# A nanobody against a Ner DNA-binding protein

The target is a bacterial protein containing a Ner winged helix-turn-helix DNA-binding domain.

Target sequence: MATLQPPKKDAERRAWIKYQLELRGYNFASIARELGVDRSAPKSVFSKHYPKMERAIAERLGLTAEELWPERYPTGEQITRKRRSRQ

Starting nanobody: QVQLQQSGGGLVQAGGSLRLSCAASGRTESLLVLGWFRQAPGKEREFVGGINLLVGRTTYADSVRGRFTISRDDAKATVYLQMNSLKPEDTAVYYCATSKTFNGRWRPENFDIWGQGTQVTVSS

Predicted structure:
Amino acid sequence: MATLQPPKKDAERRAWIKYQLELRGYNFASIARELGVDRSAPKSVFSKHYPKMERAIAERLGLTAEELWPERYPTGEQITRKRRSRQ
Amino acid sequence: QVQLQQSGGGLVQAGGSLRLSCAASGRTESLLVLGWFRQAPGKEREFVGGINLLVGRTTYADSVRGRFTISRDDAKATVYLQMNSLKPEDTAVYYCATSKTFNGRWRPENFDIWGQGTQVTVSS
Repeated sequence: MATLQPPKKDAERRAWIKYQLELRGYNFASIARELGVDRSAPKSVFSKHYPKMERAIAERLGLTAEELWPERYPTGEQITRKRRSRQ
Repeated sequence: QVQLQQSGGGLVQAGGSLRLSCAASGRTESLLVLGWFRQAPGKEREFVGGINLLVGRTTYADSVRGRFTISRDDAKATVYLQMNSLKPEDTAVYYCATSKTFNGRWRPENFDIWGQGTQVTVSS
């Protein structure tokens, strides 16, 4: 009986995300390298809204950033500007 | 290693229903997605529907939306395809396939673990 939703509490959610990534051969350092950011940068996603890192993590789990951090994405609002550009 | 064993299928009259099963064995915890595909004689294998195994979100091809439903029993490591309101054009060999990764596209070439296939025949 698998959990159908990520945990909502920050510490539990962080542990769950780490576990799911490791099962699939990912870790935060590898994600940072692919994004071209410092290897400590992914840590910030657990304390503040960081859309690029949120999407990178979610994509590796087959999810949207909103599914992992629903409290950070208001209903009906999406980051549509990012689909076209390197802004 | 992961293996998929399919069951269900058979002959049914138009308007009827069937439920297909896809039971996974082995190291299934790391699986991310499971897809159902079908191949009719003389046609290419096409996507029918799929499920994200972490959160249970399902997606369906337009041709089956509203008639087919994917569900699962995690205790049995089994995914089901409930097929209702069957039509003769649903006649095909049905396959389940699974993967640890997913690039957003439900294409057969993105899956390397496949069930053996099961025939579904819908008579008029």

The site combines target helix residues (Trp16, Tyr19, Gln20, Leu23, Arg24, Glu59 to Leu61, Glu67) with loop residues (Met1 to Pro6, Gly25, Tyr26, Gly62 to Thr64). Numbering runs sequentially along each chain, without an antibody scheme.

Every structure and binding change here is computed, not measured. Mutations are always in the nanobody, and each mutant is built on and compared with the working design, the best so far. At first that is the starting nanobody, which cannot be placed reliably on the target.

## The three CDR loops

Problem: What happens when CDR2 takes on opposite charges, through Asn52Asp and Leu54Arg?

Solution: The mutant is a poorer predicted binder. Neither it nor its parent has a dependable pose, so contacts cannot tell us why.

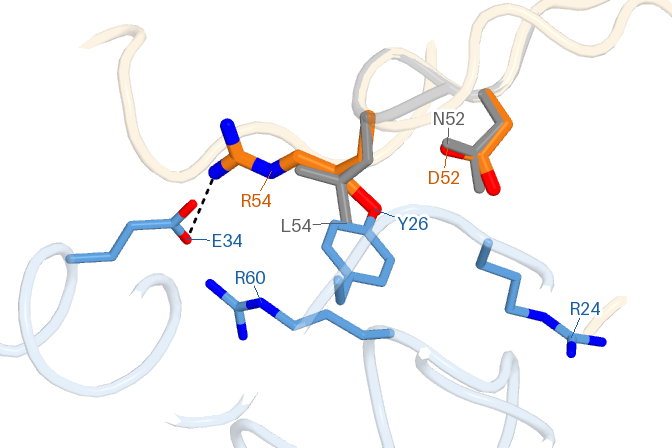
Asn52Asp and Leu54Arg near target Arg24, Tyr26 and Arg60, with the old binder laid onto the new pose, old side chains gray, new ones orange and target residues blue. The close-ups each come from a single predicted structure, whose polar contacts are dashed; the description keeps to bonds found in a majority of the models.

Problem: How does CDR1 respond to the large rings of Ser30Trp and Leu32Trp?

Solution: We get a poorer predicted binder. Tryptophan offers plenty of surface to bury, but the placement stays uncertain and the loss goes unexplained.

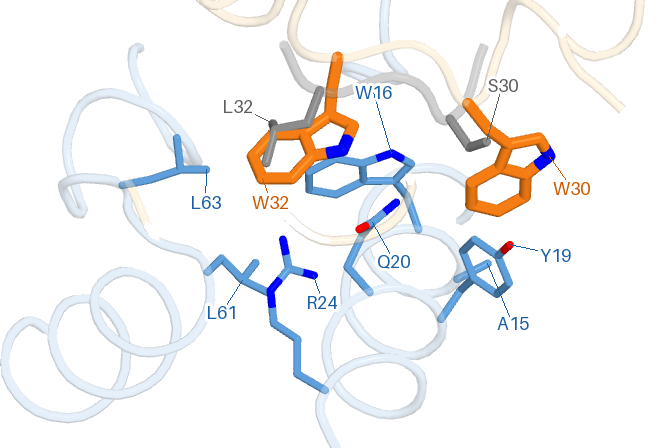
Ser30Trp and Leu32Trp near target Trp16, Tyr19 and Arg24, with the old binder laid onto the new pose.

Problem: Suppose CDR1 gains a ring and CDR3 loses one, with Leu32Phe and Phe102Gly?

Solution: This is a poorer predicted binder, with no trustworthy interface to interpret. The starting nanobody remains the working design.

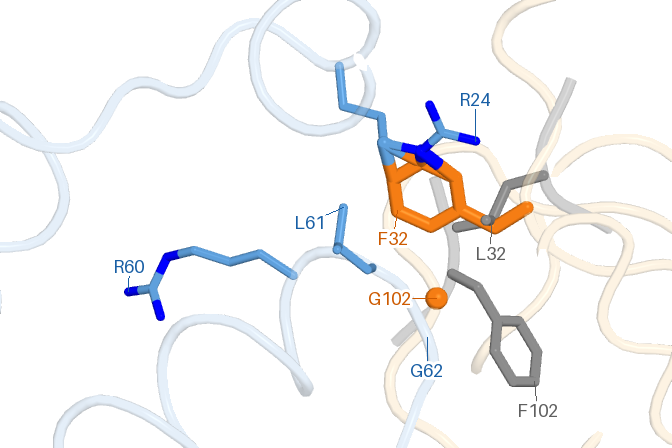
Leu32Phe and Phe102Gly with target Arg24, Arg60, Leu61 and Gly62.

Problem: What do Lys100Gln and Phe102Trp do in CDR3?

Solution: They make a better predicted binder, which becomes the working design. A pose now emerges, with Trp102 resting against target Gly62 and Gln100 grazing target Arg24. Removing a positive charge near that arginine may help, as may the broader ring, but we cannot separate the two.

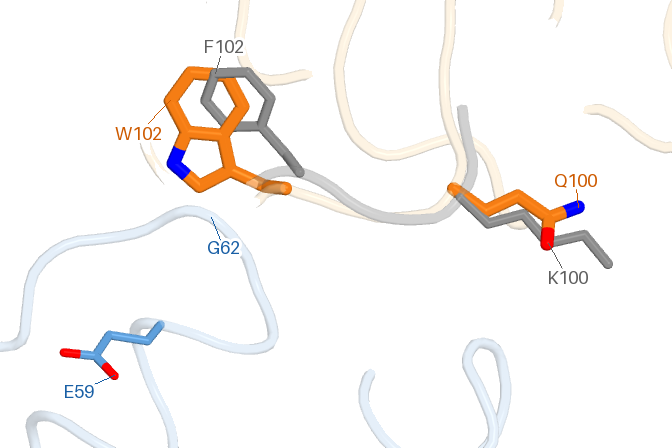
Lys100Gln and Phe102Trp with target Glu59 and Gly62.

## CDR1 and its neighbours

Problem: What follows from Ser30Val and Leu32Thr in CDR1, together with Thr101Arg in CDR3?

Solution: The result is a better predicted binder, and all three mutations are carried forward. Position 30 exchanges a backbone hydrogen bond to target Arg24 for packing against Leu23. Where Leu32 leaned on target Arg24 and Leu61, Thr32 hydrogen-bonds to the arginine and still meets the leucine.

Thr101 only brushed target Tyr26, whereas Arg101 lies against it and hydrogen-bonds to the backbone of Arg24 and Gly25. Arginine's long reach and hydrogen-bond donors suit exposed carbonyls where a helix ends. The nanobody's Leu54 and Gln100 also close in on target Arg24, and Gln100 bonds to the Leu23 backbone, though Asp74 leaves target Ala2. The credit belongs to the set.

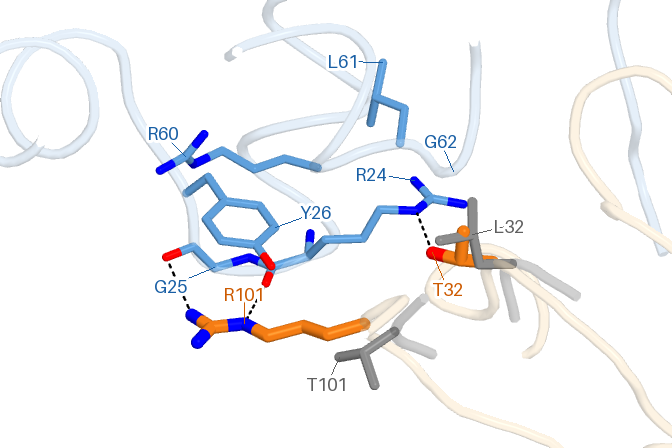
Leu32Thr and Thr101Arg with target Arg24, Gly25, Tyr26 and Leu61.

Problem: What does one more carbon do in CDR1, with Val30Leu?

Solution: It gives a poorer predicted binder. Val30 sat against target Leu23, and with leucine the pose becomes unreliable. Both are hydrophobic, so shape probably matters: valine branches next to the backbone, leucine farther out.

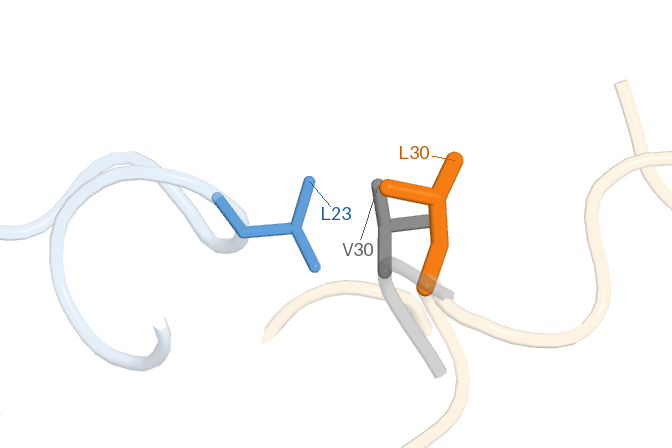
Val30Leu beside target Leu23.

Problem: How do the smaller side chains of Glu29Asp and Val30Ser fare in CDR1?

Solution: This mutant is a poorer predicted binder. Glu29 lay against target Leu23 and made a backbone hydrogen bond to Arg24, while Asp29 only skims those residues and Tyr19. Ser30 still meets Leu23, but Gln100 and Arg101 each lose some hold on target Arg24. The shorter pair may seat the loops less snugly.

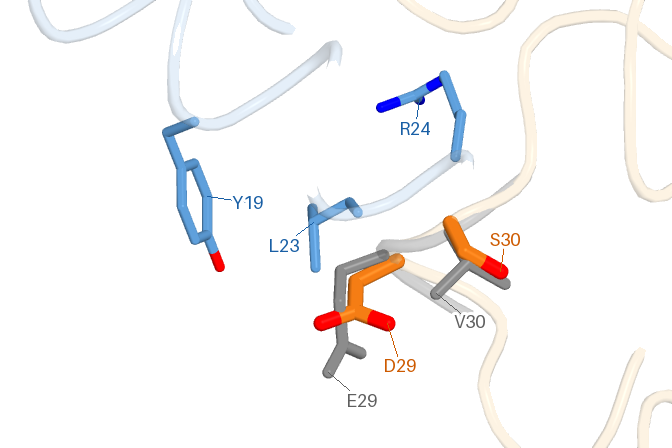
Glu29Asp and Val30Ser with target Tyr19, Leu23 and Arg24.

Problem: And if Glu29Asp comes instead with Leu31Met and Thr32Met, also in CDR1?

Solution: A poorer predicted binder results. Asp29 trades its Leu23 and Arg24 contacts for a hydrogen bond to target Tyr19, and position 31 keeps its backbone bond to Arg24. Met32 touches target Arg24 and Leu61 but lacks threonine's hydrogen bond.

New backbone bonds link Val30 and Gln100 to Arg24, yet Val30 leaves target Leu23, Leu54 leaves Arg24, and Arg101 releases Gly25. The new bonds apparently do not repay these losses.

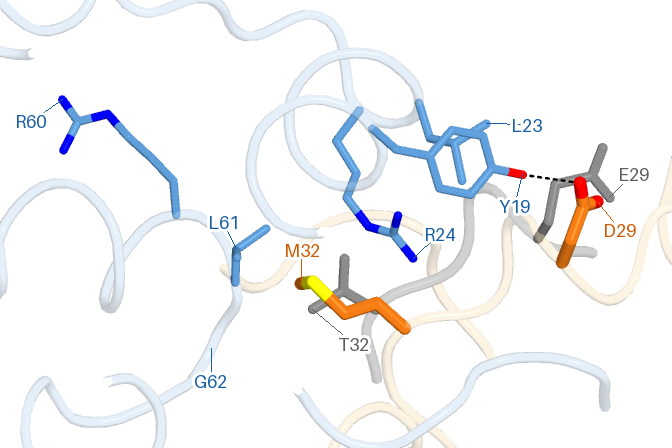
Glu29Asp and Thr32Met with target Tyr19, Leu23, Arg24 and Leu61.

Problem: What about two tyrosines, Arg27Tyr in CDR1 and Leu53Tyr in CDR2?

Solution: The mutant is a much poorer predicted binder. Arg27 had only a glancing contact with target Leu23, and Leu53 nestled against target Met1. Now the pose is uncertain; either rigid ring could be a bad fit.

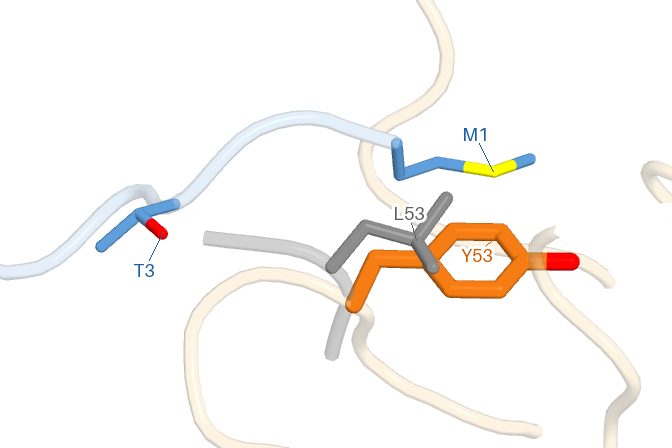
Leu53Tyr near target Met1 and Thr3.

Problem: What if Thr32Leu, Arg101Thr and Trp102Phe restore three starting residues in CDR1 and CDR3?

Solution: Together they yield a poorer predicted binder. Leu32 meets target Leu61 and Gly62 but gives up the hydrogen bond to Arg24. Thr101 loses the backbone bonds and hardly reaches target Tyr26, and Phe102 only grazes Glu59 and Gly62, where tryptophan sat firmly on the glycine. Gln100 also lets go of target Leu23 and Arg24, and Leu54 of Trp16. The polar network around Arg24 seems to matter.

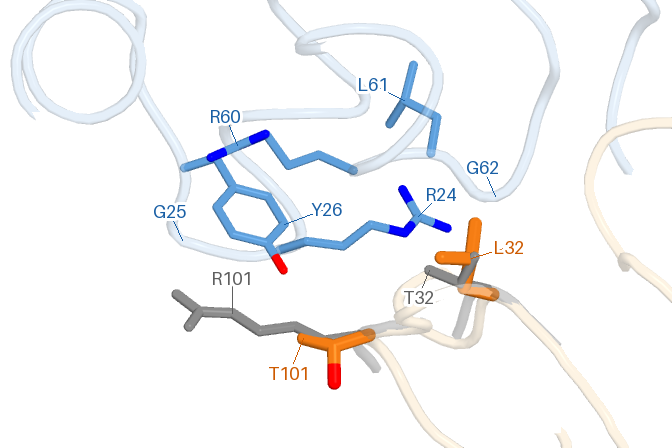
Thr32Leu and Arg101Thr with target Arg24, Gly25, Tyr26 and Leu61.

Problem: Where do Arg27Asn and Val30Ile take CDR1?

Solution: They lead to a better predicted binder, our new working design. The mutated residues' own contacts do not explain it: Asn27 has no lasting contact where arginine brushed target Leu23, and Ile30 touches Leu23 and Arg24 only lightly.

The gains lie elsewhere, as Glu29 hydrogen-bonds to target Tyr19, Arg57 settles against Glu67, and framework Asp74 regains Ala2. Isoleucine branches next to the backbone like valine, which may be why it is tolerated where leucine was not.

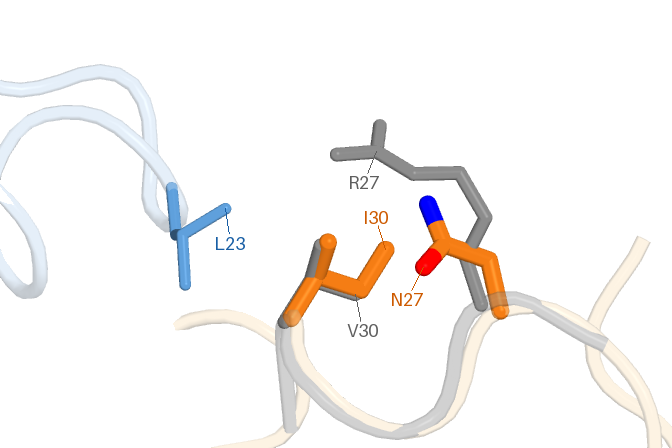
Arg27Asn and Val30Ile with target Leu23.

## CDR2 and the loop around Gly62

Problem: What is the effect of Asn52Phe, alone, in CDR2?

Solution: It produces a much better predicted binder and is carried forward. Asn52 hydrogen-bonded to the backbone of target Leu61 and Gly62, and Phe52 instead lies against Gly62. Glycine has no side chain, so a flat ring can approach its backbone closely. Burying that surface plausibly outweighs the lost bonds, even though Trp102 comes off Gly62 and Arg57 packs less closely with target Glu67.

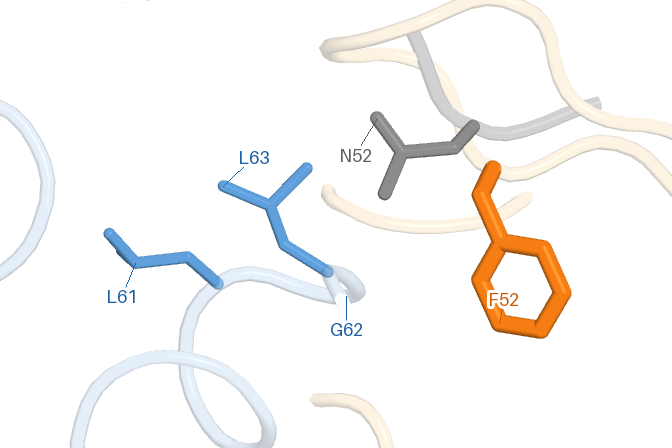
Asn52Phe with target Leu61, Gly62 and Leu63.

Problem: How does an aliphatic side chain compare here, with Phe52Ile?

Solution: Isoleucine makes a poorer predicted binder. It still meets target Gly62, and Trp102 returns there, but Leu54 loses target Gln20. This suggests that the ring's size and flatness count for more than hydrophobicity alone.

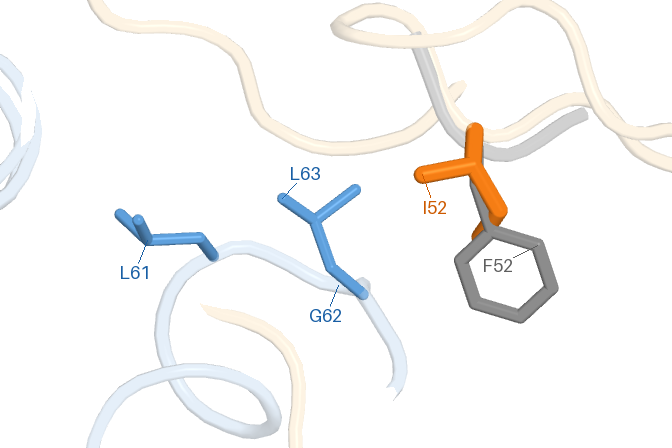
Phe52Ile with target Leu61, Gly62 and Leu63.

Problem: What comes of Thr28Ala in CDR1 with Arg57Phe in CDR2?

Solution: We obtain a much poorer predicted binder, with no dependable pose. Thr28 scarcely met target Met1, whereas Arg57 hydrogen-bonded to the Gly62 backbone and formed a salt bridge with Glu67. Phenylalanine's side chain can do neither, making it the likelier cause, though this pair cannot prove it.

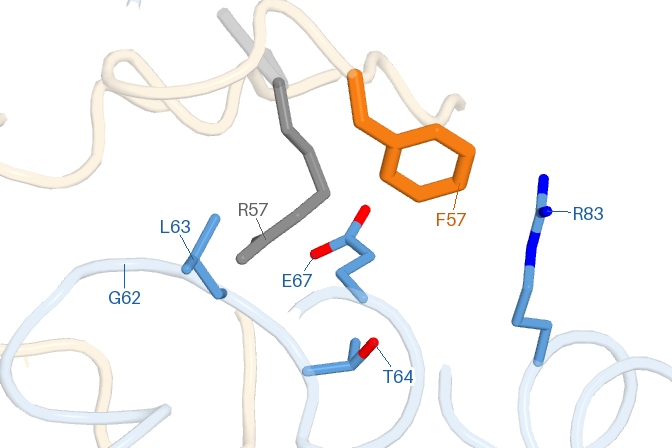
Arg57Phe with target Gly62, Leu63, Thr64 and Glu67.

Problem: Now take Phe52Thr in CDR2 and Arg101Glu in CDR3: what changes?

Solution: A much poorer predicted binder emerges, and its placement is uncertain. Threonine cannot cover target Gly62 as the ring did. Glutamate cannot donate the hydrogen bonds that arginine made to the backbone of target Arg24 and Gly25. Either loss could contribute.

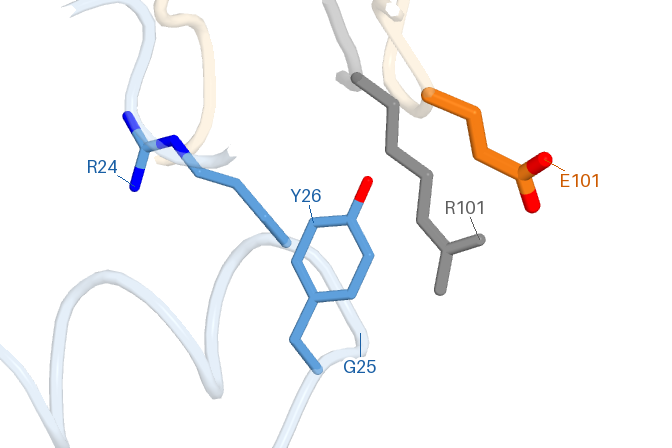
Arg101Glu near target Arg24, Gly25 and Tyr26, with the mutant laid onto the earlier design's pose.

Problem: How does Val55Met in CDR2 combine with Arg101Val in CDR3?

Solution: The combination is a much poorer predicted binder. Val55 rested on target Leu63, and Met55 extends to Pro6 and Glu67 as well, while framework Arg72 gains a hydrogen bond to target Thr3.

However, Val101 loses the backbone bonds and only skims target Tyr26. Glu29 also releases target Tyr19, and Leu54 leaves Gln20. Extra contact on one side apparently cannot offset these losses, though methionine is not tested alone.

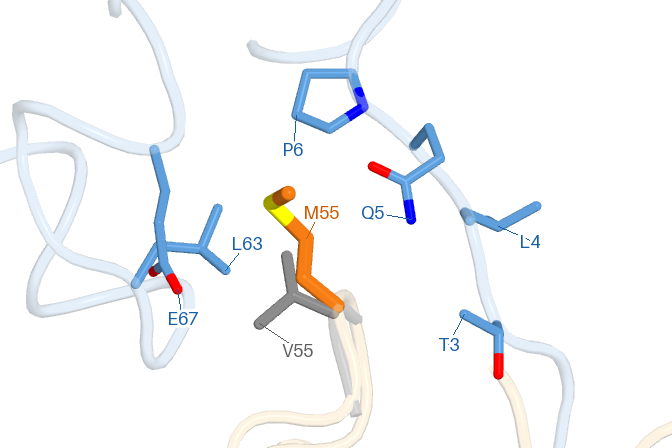
Val55Met with target Pro6, Leu63 and Glu67.

Problem: What do Phe52Arg and Leu54Gly do to CDR2?

Solution: They make a much poorer predicted binder, in a shifted pose. Arg52 replaces ring packing with a hydrogen bond to the target Gly62 backbone and a salt bridge to Glu67. Gly54 pairs its backbone with that of target Leu4, but vacates leucine's place among Trp16, Gln20, Arg24 and Leu61.

CDR1 picks up packing with target Met1, Arg24 and Gly62, while losing the hydrogen bonds of Glu29 to Tyr19 and of Leu31 and Thr32 to Arg24. New polar contacts seem a weak substitute for buried hydrophobic side chains.

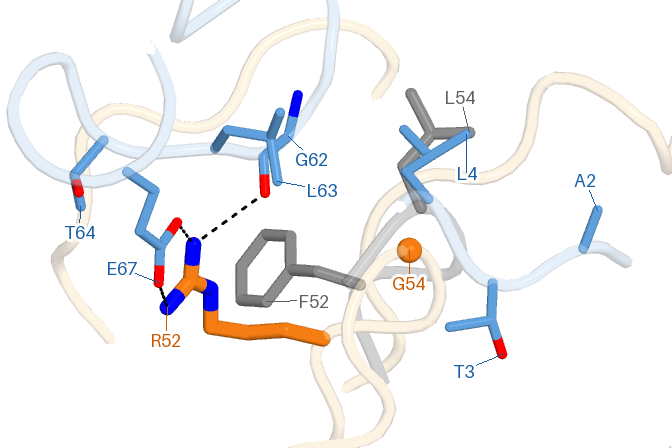
Phe52Arg and Leu54Gly with target Leu4, Gly62 and Glu67.

Problem: What happens in CDR2 with Arg57Tyr alone?

Solution: The mutant is a much poorer predicted binder, and the pose can no longer be trusted. Tyrosine could donate a hydrogen bond, as arginine did to target Gly62, but it has no positive charge for Glu67. With phenylalanine also faring badly, this points to arginine's charge and reach.

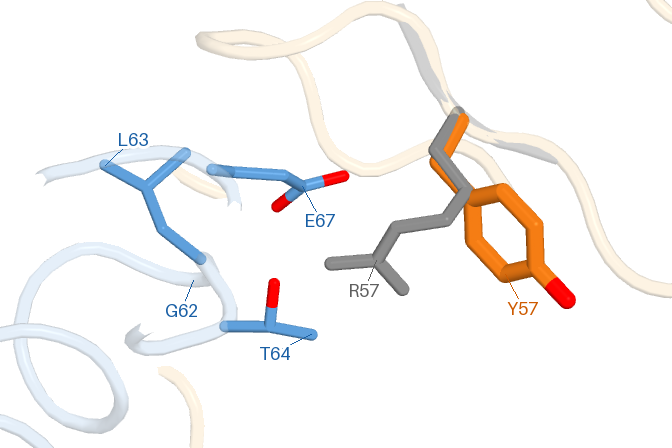
Arg57Tyr near target Gly62, Thr64 and Glu67, with the mutant laid onto the earlier design's pose.

## The whole interface

The best design overall carries Arg27Asn, Ser30Ile, Leu32Thr, Asn52Phe, Lys100Gln, Thr101Arg and Phe102Trp. It is a much better predicted binder than the start, with a confidently modelled interface.

Final nanobody: QVQLQQSGGGLVQAGGSLRLSCAASGNTEILTVLGWFRQAPGKEREFVGGIFLLVGRTTYADSVRGRFTISRDDAKATVYLQMNSLKPEDTAVYYCATSQRWNGRWRPENFDIWGQGTQVTVSS

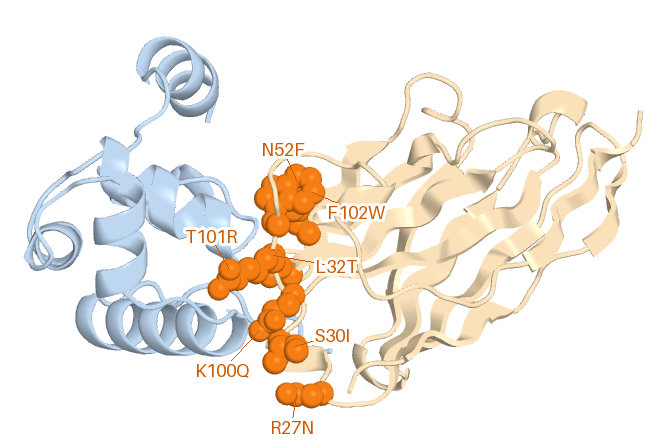
The final complex, with the target pale blue, the nanobody pale orange and side chains that differ from the start as orange spheres.

## What this target wants

Around target Gly62, the predictions favor a flat ring at nanobody position 52 and an arginine at 57 that reaches Glu67. Single mutations support both. Hydrophobic neighbours complete this patch: Leu53 on target Met1, Val55 on Leu63, and Leu54 among Trp16, Gln20, Arg24 and Leu61. Framework Arg72 and Asp74 hold the target's N-terminus.

Around target Arg24, they favor hydrogen bonding from Thr32, Gln100, Arg101 and the Leu31 backbone. Glu29 reaches target Tyr19, and a hydrophobic residue branched next to the backbone suits position 30, beside Leu23. This evidence comes mostly from grouped mutations.

They argue against leucine at 30, isoleucine at 52 and aromatic rings at 57. Less directly, they also discourage shortening Glu29, putting large side chains at 32, and removing Leu54 or Arg101.